Side-chain swaps in an antibody Fv against a DUF3343 protein

Target, a DUF3343 domain-containing protein from a Clostridiaceae bacterium (possibly a single domain of it): MYIAIFQNQNECVKVHSLLTKRGIQSDIIATPRKYLRTGSCSYCLRFHPHNIDRVRQSAKSAGIPILAIYKL

Starting antibody Fv: VH: EVQLLESGGGLVQPGGSLRLSCAASGFTFSSHPMSWVRQAPGKGLEWVSAIFPALGLAYYADSVKGRFTISRDNSKNTLYLQMNSLRDEDTAVYYCAKNNLYNGSPPKGDWGQGTLVTVSS VL: DIQMTQSPSSLSASVGDRVTITCQASQDVDVYLNWYQQRPGKAPKLLIFEADRLVTGVPSRFSGSGSGTDFTFTISSLQPEDIATYYCQQLYRVRSTFGQGTKLEIK

Modelled complex:
Amino acid sequence: MYIAIFQNQNECVKVHSLLTKRGIQSDIIATPRKYLRTGSCSYCLRFHPHNIDRVRQSAKSAGIPILAIYKL
Amino acid sequence: EVQLLESGGGLVQPGGSLRLSCAASGFTFSSHPMSWVRQAPGKGLEWVSAIFPALGLAYYADSVKGRFTISRDNSKNTLYLQMNSLRDEDTAVYYCAKNNLYNGSPPKGDWGQGTLVTVSS
Amino acid sequence: DIQMTQSPSSLSASVGDRVTITCQASQDVDVYLNWYQQRPGKAPKLLIFEADRLVTGVPSRFSGSGSGTDFTFTISSLQPEDIATYYCQQLYRVRSTFGQGTKLEIK
Repeated sequence: MYIAIFQNQNECVKVHSLLTKRGIQSDIIATPRKYLRTGSCSYCLRFHPHNIDRVRQSAKSAGIPILAIYKL
Repeated sequence: EVQLLESGGGLVQPGGSLRLSCAASGFTFSSHPMSWVRQAPGKGLEWVSAIFPALGLAYYADSVKGRFTISRDNSKNTLYLQMNSLRDEDTAVYYCAKNNLYNGSPPKGDWGQGTLVTVSS
Repeated sequence: DIQMTQSPSSLSASVGDRVTITCQASQDVDVYLNWYQQRPGKAPKLLIFEADRLVTGVPSRFSGSGSGTDFTFTISSLQPEDIATYYCQQLYRVRSTFGQGTKLEIK
């Protein structure tokens, strides 16, 4: 599984909502402590690596930058 | 100091409706996820619902989904729980809680005092 | 949903005893586990967040440990005012489920 880090929880939730409308599976989890940093969201978006391009495109279409993507 | 004050509880018949309110102060309400947690008499704590500030996105326990609606009014710093089609098993004290996930500031565990909902014939 | 299982369901101990309560998650919750104290007739009070971090103003006799699925809450020297029910809660998922509780009584 991959996680995408956003600047705030509203952006994380907005991207998750958009993915749901597009039929792309994802969920919202607490950001793993080792990736949590000052000024970043304590929630992140978890998704299957197969969907990485669709996740990037969905965030871009909403004007929401992804700060980082990590492998879990 | 964070303060959460629930109201709107009472006695209601099965199939009835109630709306709970939670007046919030002491933090930027419009930027925080909020939740409802309930406790049936003599029983443990049960998470009921949460609402995020953005887009009104809400989550529900399976036991209440389709019957309860969480909402918020940021202009009044107030959280709501609309409860429809009430059942005997919905009898509980309902607590309003601020989401306590760490985001750069240590949480203080802010809960209201609770409001009692009794569903009985 | 992530199920949280507490052990024991209840216990009695003497003042000064070391008390240990466990909480097991059905899935990995990292460190996102809280411990609450609830005295009769009161709202729950947060004692510990992120498994092992003590809330400001909570007495140092309270501690927590663990990560992943297995968590422990400890009172190093039980005091009379510690009579309460204790709950764990995972906050890894938005559906932040609780353990069933542990009722603590003084002998």

The site combines helical residues (Gln9, Asn10, Val13, Lys14, His16, Arg33), a strand running from Asp27 to Ala30, further strand residues Tyr43 and Arg46, and neighbouring loops. The heavy chain initially faces the Gln9–Lys14 stretch and Tyr43, while the light chain follows Asp27 through Arg33. Antibody residues carry the prefix H: or L:, target residues carry none, and numbering is sequential along each chain.

All structures and outcomes here are computed, and none has been tested experimentally. Each mutant is built on and compared with the reference, the best design so far.

1. With H:Y59Q and L:Y92V together, predicted binding is essentially unchanged, and the starting design remains the reference. In CDR-H2, H:Tyr59 only grazes His16 and Ile28, and glutamine makes no lasting contact. In CDR-L3, valine trades the tyrosine's contact with Ile29 for one with Ala30 and keeps the backbone hydrogen bond to Ala30. Neither ring seems essential, although the swaps could offset each other.

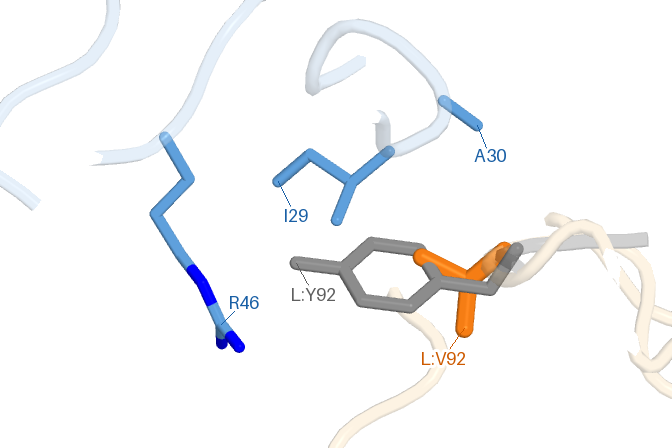
L:Y92V beside Ile29, Ala30 and Arg46, with the old side chain gray, the new one orange and target residues blue. Each close-up shows one of several predicted models, with close polar atoms joined by dashes; the description keeps to bonds found in a majority of the models.

2. The single swap L:Y92R is predicted to be strongly deleterious and is discarded. Tyrosine lies against Ile29, whereas the arginine mutant cannot be placed reliably on the target, so its contacts are unknown. A positive charge may be unwelcome on this largely nonpolar patch, with Arg46 nearby.

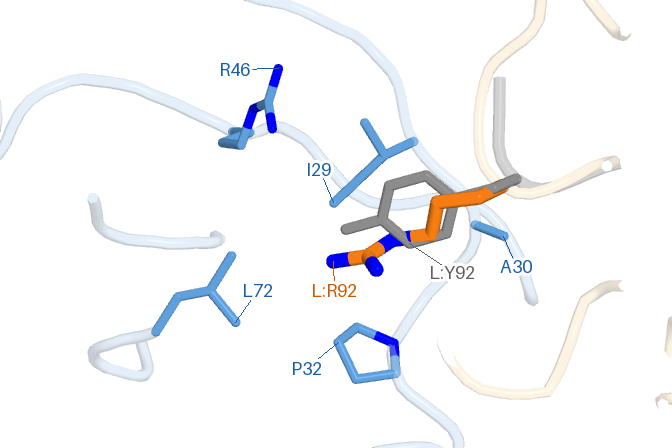
L:Y92R with Ile29, Ala30, Pro32, Arg46 and Leu72.

3. When H:F52P is combined with H:N99Y, computed binding goes down, and neither swap is kept. In the reference, H:Phe52 of CDR-H2 rests against Val13 and Tyr43, and H:Asn99 of CDR-H3 hydrogen-bonds to Tyr43. The mutant's binding geometry is too uncertain to interpret. Losing the aromatic ring, constraining the backbone with proline or crowding Tyr43 could each contribute.

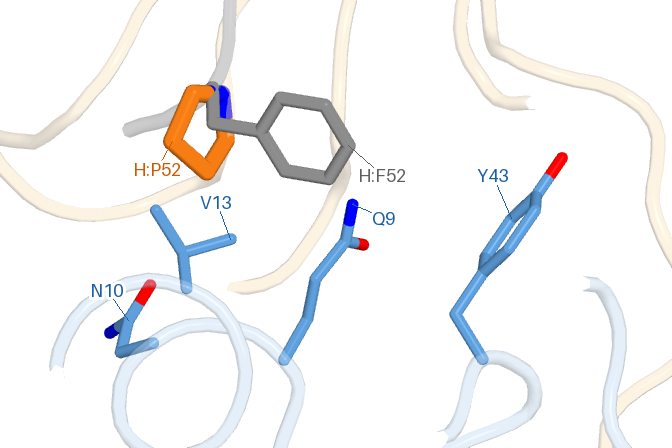
H:F52P with Gln9, Asn10, Val13 and Tyr43.

4. The charge reversal H:K108E is predicted to bind much better, and this mutant becomes the reference. Neither lysine nor glutamate at this CDR-H3 position makes a persistent target contact. Elsewhere, H:Ala54 gains contact with Val13 and loses its backbone hydrogen bond to Asn10, which hardly explains so large a gain. An effect on loop shape is possible, as is a better long-range match to a site bearing Lys14, Arg33 and Arg46.

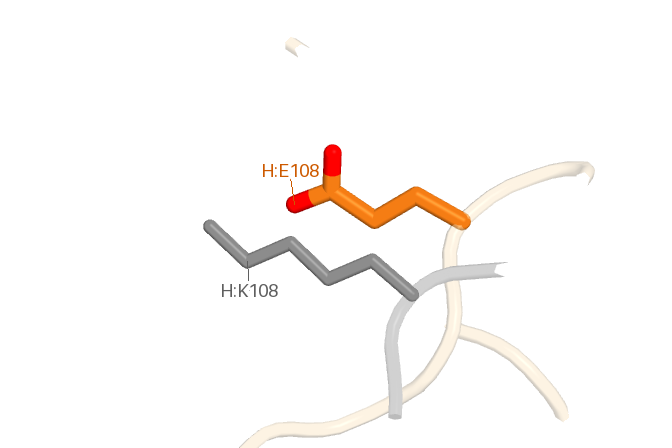
H:K108E, with no target residue close enough to be drawn.

5. With H:P33A, the modelled interface deteriorates sharply, so proline stays. This CDR-H1 residue sits against Gln9, a contact that alanine does not sustain, and H:Ala54 also loses touch with Val13. The proline ring probably supplies both a close-fitting surface and a backbone restraint that positions its neighbours.

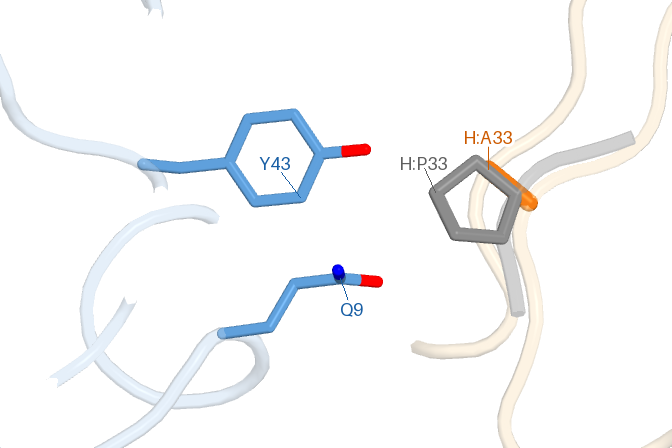
H:P33A with Gln9 and Tyr43.

6. Predicted binding is improved by H:L55Y and L:Y92W, and both join H:K108E in the new reference. In CDR-H2, leucine reaches only Lys14, whereas tyrosine extends along the helix over Asn10, Val13 and Lys14, as H:Ala54 gives up its contacts there. Tryptophan keeps the Ile29 contact and the backbone bond to Ala30, and adds side-chain contact with Ala30, Pro32 and Leu72. Both larger rings cover more target surface, but this mutant alone cannot apportion the gain.

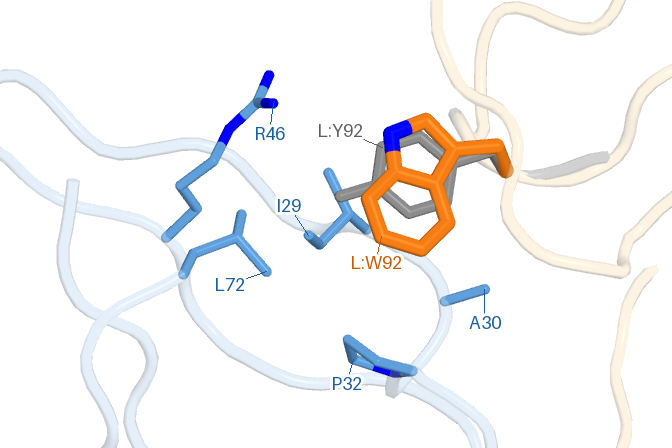
L:Y92W with Ile29, Ala30, Pro32, Arg46 and Leu72.

7. The reversion L:W92Y is predicted to be neutral, and the reference keeps tryptophan. Tyrosine gives up the packing against Ala30, Pro32 and Leu72 but retains Ile29 and the backbone bond. The extra reach of tryptophan thus appears to count for little. Because H:Tyr55 is still present, it is the likelier source of the gain in mutant 6.

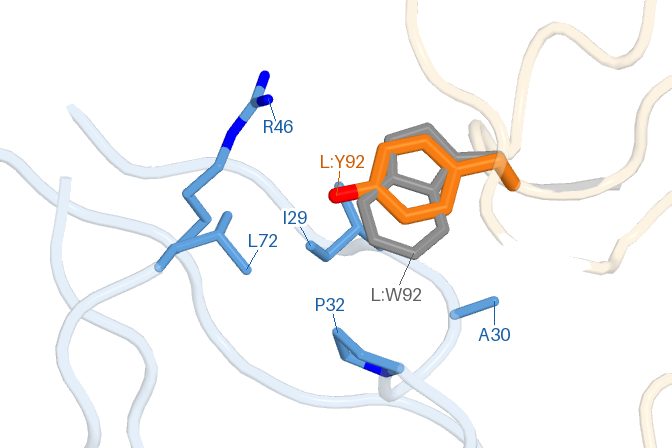
L:W92Y with Ile29, Ala30, Pro32, Arg46 and Leu72.

8. Pairing H:L57N with H:Y102T greatly reduces predicted binding, and the pair is dropped. H:Leu57 in CDR-H2 spans Val13 and His16. Asparagine keeps only Val13, which H:Tyr55 no longer contacts. Position 102 in CDR-H3 merely brushes Ser42 with either side chain. A polar amide may be a poor cover for Val13, though the loss of the H:Tyr102 ring could also matter.

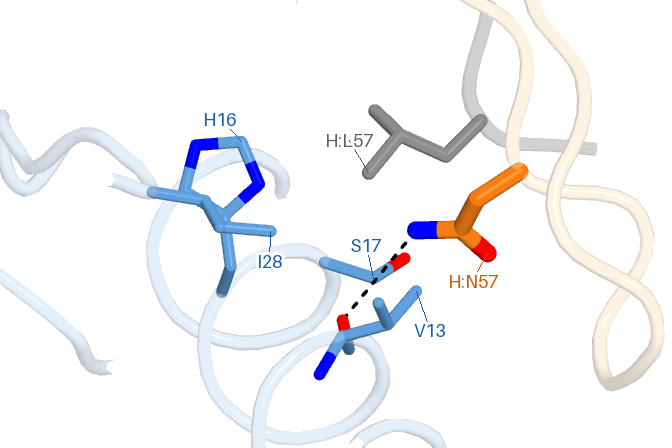
H:L57N with Val13, His16, Ser17 and Ile28.

9. The CDR-L1 double mutant L:V31W with L:Y32E is predicted to bind much worse and is set aside. Tryptophan contacts Arg33, as valine does. Glutamate still meets Ala30 but loses the tyrosine's packing against Thr31 and its hydrogen bond to the Thr31 backbone. That loss is a plausible cause, but a penalty from the bulk of tryptophan cannot be excluded.

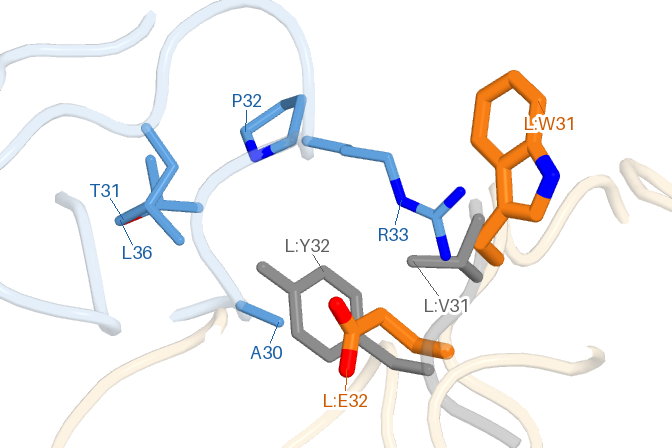
L:Y32E and L:V31W with Ala30, Thr31, Pro32, Arg33 and Leu36.

10. H:N103E leaves predicted binding about the same, and asparagine is retained. In the reference, this CDR-H3 residue hydrogen-bonds to the backbone of Ser42. The longer glutamate instead lies against Asn8 and Gln9 and bonds to the Gln9 backbone. One polar attachment apparently substitutes for another, and the added negative charge brings no evident benefit here.

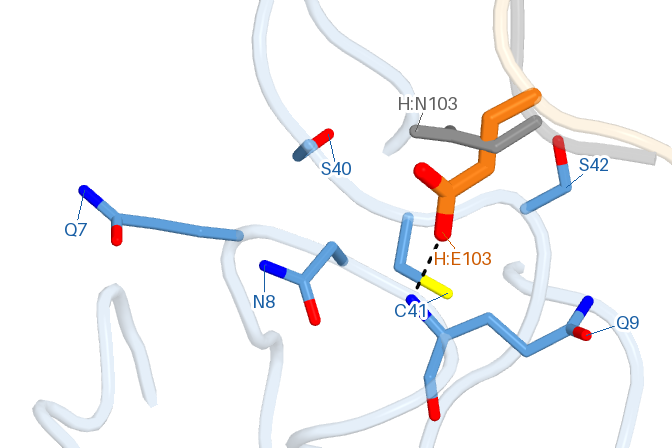
H:N103E with Gln7, Asn8, Gln9, Ser40, Cys41 and Ser42.

11. Computed binding goes down steeply with H:G104Y and L:R93W, and the reference stands. In CDR-H3, tyrosine replaces a glycine that just skims Ser42 and forms a hydrogen bond to the Ser40 backbone. In CDR-L3, arginine forms a salt bridge with Asp27, despite lying near Arg46, whereas tryptophan makes only glancing contact with Ile28 and Ile29. The lost salt bridge may be responsible, or the heavy-chain loop may need the flexibility of glycine.

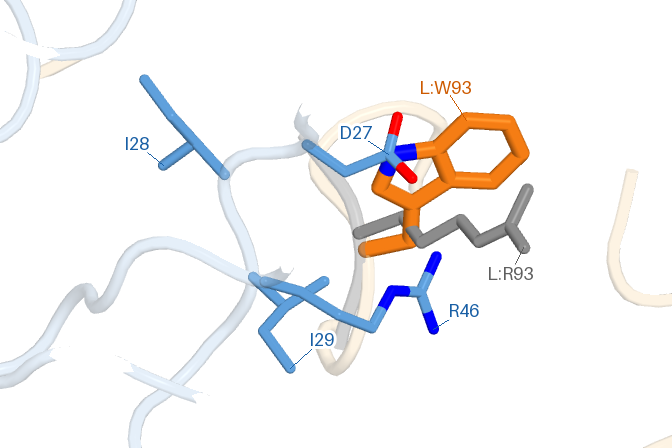
L:R93W with Asp27, Ile28, Ile29 and Arg46.

12. H:L101G makes the modelled interface deteriorate severely and is rejected. This CDR-H3 leucine fits against Ala30 and Tyr43, and its backbone hydrogen-bonds to Tyr43. Glycine retains only a faint contact with Tyr43. Removing the side chain probably leaves a nonpolar gap and loosens the loop, which would explain why even the backbone bond disappears.

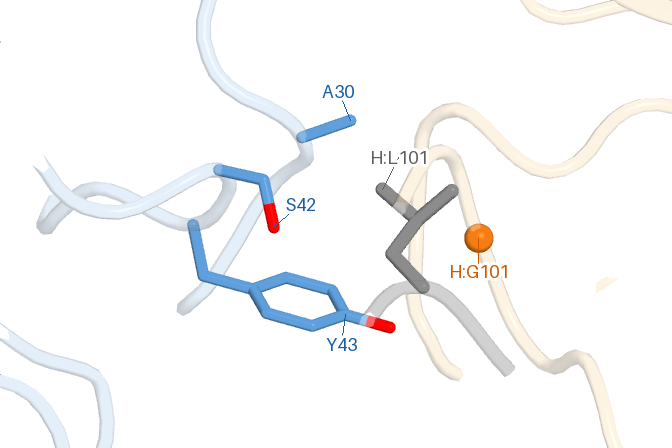
H:L101G with Ala30, Ser42 and Tyr43.

13. Together, H:F52L and L:Y32F are predicted to be highly deleterious, and neither is carried forward. H:Phe52 contacts Gln9, Val13 and Tyr43 in this reference, but leucine reaches only Tyr43. Phenylalanine at L:32 still covers Ala30 and Thr31 and adds Pro32, yet it has no hydroxyl to bond to the Thr31 backbone. Nearby, L:Asp30 loses its hydrogen bond to the Arg33 backbone. Either swap could account for the decline.

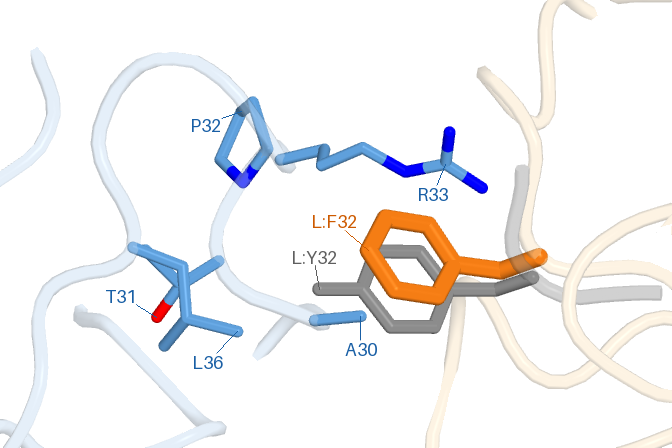
L:Y32F with Ala30, Thr31, Pro32, Arg33 and Leu36.

14. For H:Y59R, predicted binding is reduced, so tyrosine remains. Arginine replaces a marginal contact near His16 and Ile28 with a hydrogen bond to His16, and L:Asp52 gains a salt bridge with Arg33. These added contacts do not explain the result. Since glutamine appears tolerated in mutant 1, the positive charge or greater length of arginine may be the liability.

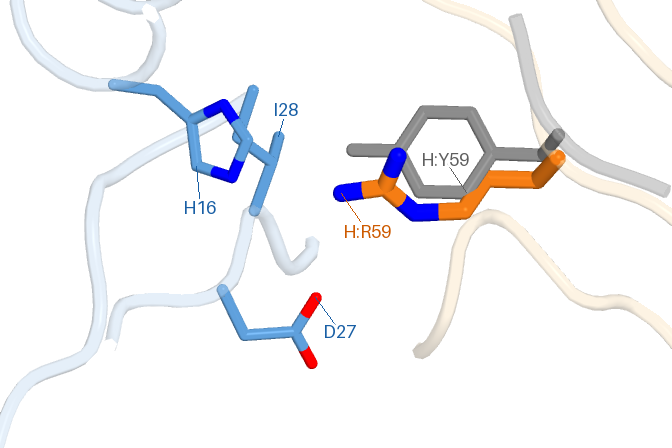
H:Y59R with His16, Asp27 and Ile28.

15. A mutant carrying H:P33A and H:Y59L is predicted to bind far worse and is not adopted. Alanine keeps only a trace of the proline's contact with Gln9, and leucine loses the tyrosine's light touch on His16 and Ile28. H:P33A alone causes a large predicted loss in mutant 5, so it may well suffice here, and little can be concluded about leucine.

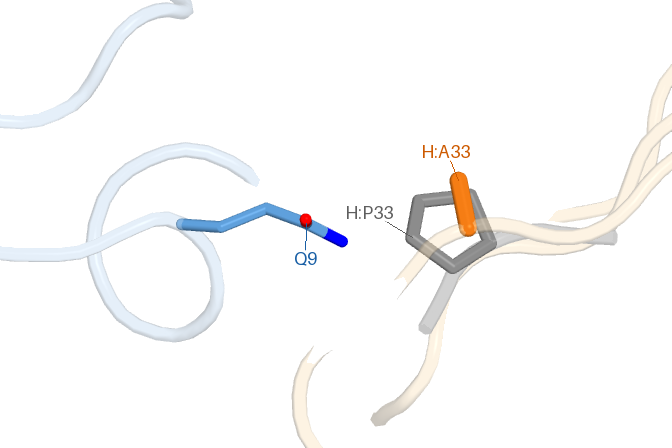
H:P33A with Gln9.

16. With H:L57I and H:Y102T, computed binding goes down, and both swaps are left behind. Isoleucine keeps Val13 but not His16, H:Tyr55 again loses Val13, and threonine, like tyrosine, scarcely reaches Ser42. Mutant 8 differs only in having asparagine at H:57 and fares worse, which suggests that the position prefers a nonpolar side chain. The remaining deficit could come from the different branching of isoleucine or from H:Y102T.

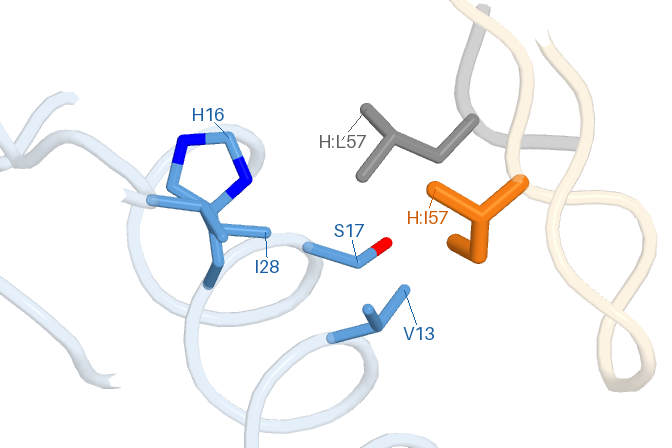
H:L57I with Val13, His16, Ser17 and Ile28.

17. On its own, H:F52L is predicted to be deleterious, and phenylalanine stays. Leucine again holds Tyr43 while losing Gln9 and Val13, and new helix contacts from H:Pro53 and H:Ala54 do not compensate. A flat ring seems better able to span these residues. The drop is smaller than in mutant 13, implying that L:Y32F adds a cost there, probably through its missing hydroxyl.

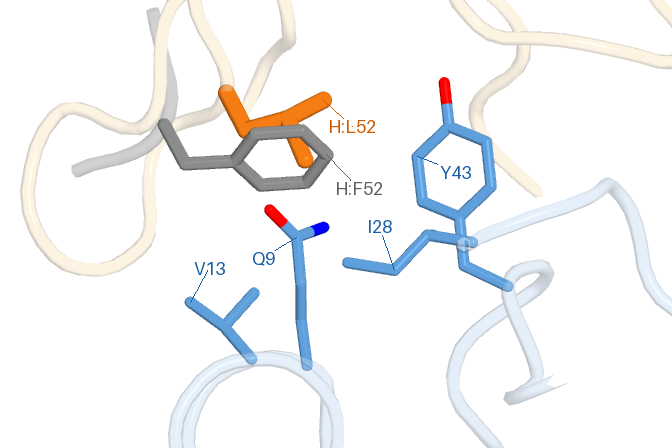
H:F52L with Gln9, Val13, Ile28 and Tyr43.

18. The modelled interface deteriorates with H:F52Y, which is also discarded. Tyrosine keeps Val13 and gains Ile28 but loses Gln9 and Tyr43, while H:Tyr55 parts from Asn10 and L:Val94 from Ile28. The added hydroxyl seems to shift the ring out of place. Taken with the leucine result, this points to a need for the particular shape of phenylalanine, beyond being nonpolar or aromatic.

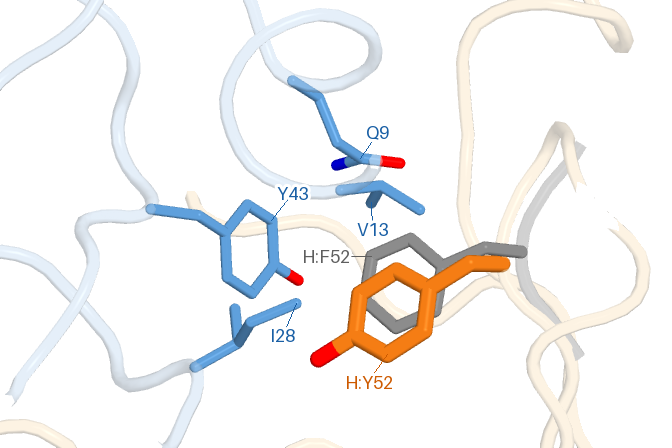
H:F52Y with Gln9, Val13, Ile28 and Tyr43.

The best design overall is mutant 6, which carries H:K108E, H:L55Y and L:Y92W. Its interface is modelled with confidence, and it is predicted to bind much better than the starting Fv.

Final sequence: VH: EVQLLESGGGLVQPGGSLRLSCAASGFTFSSHPMSWVRQAPGKGLEWVSAIFPAYGLAYYADSVKGRFTISRDNSKNTLYLQMNSLRDEDTAVYYCAKNNLYNGSPPEGDWGQGTLVTVSS VL: DIQMTQSPSSLSASVGDRVTITCQASQDVDVYLNWYQQRPGKAPKLLIFEADRLVTGVPSRFSGSGSGTDFTFTISSLQPEDIATYYCQQLWRVRSTFGQGTKLEIK

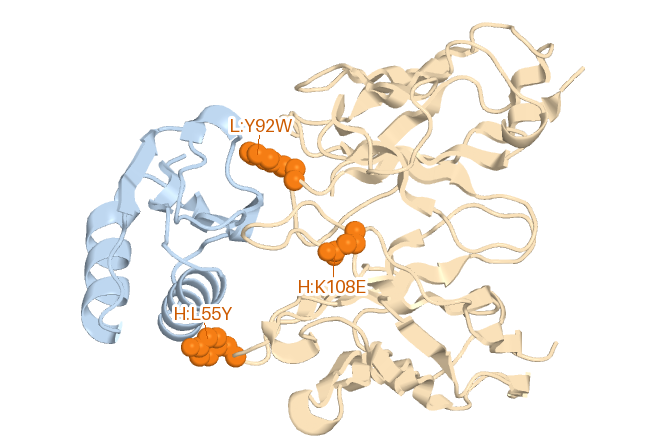
The whole final complex, with the target pale blue, the binder pale orange and the side chains that differ from the start as orange spheres.

Against this target, the predictions favor close-fitting nonpolar and aromatic side chains around Gln9, Val13, Ala30 and Tyr43. The best-supported are proline at H:33, phenylalanine at H:52 and leucine at H:101. Tyrosine at H:55 probably helps by covering the helix, and a nonpolar residue, leucine in the best design, appears to suit H:57. Away from direct contact, glutamate is strongly preferred to lysine at H:108.

On the light chain, the predictions favor tyrosine at L:32, whose hydroxyl can bond to the Thr31 backbone. L:92 accepts tyrosine or tryptophan, and apparently valine, all of which preserve the backbone bond to Ala30. The salt bridge from L:Arg93 to Asp27 looks worth keeping, though it is never tested alone. H:103 accommodates either asparagine or glutamate.

The changes to avoid, on these predictions, are arginine at L:92 or H:59, trimming H:Pro33 or H:Leu101, and replacing H:Phe52 even with a close relative. Additional contacts do not by themselves ensure better predicted binding.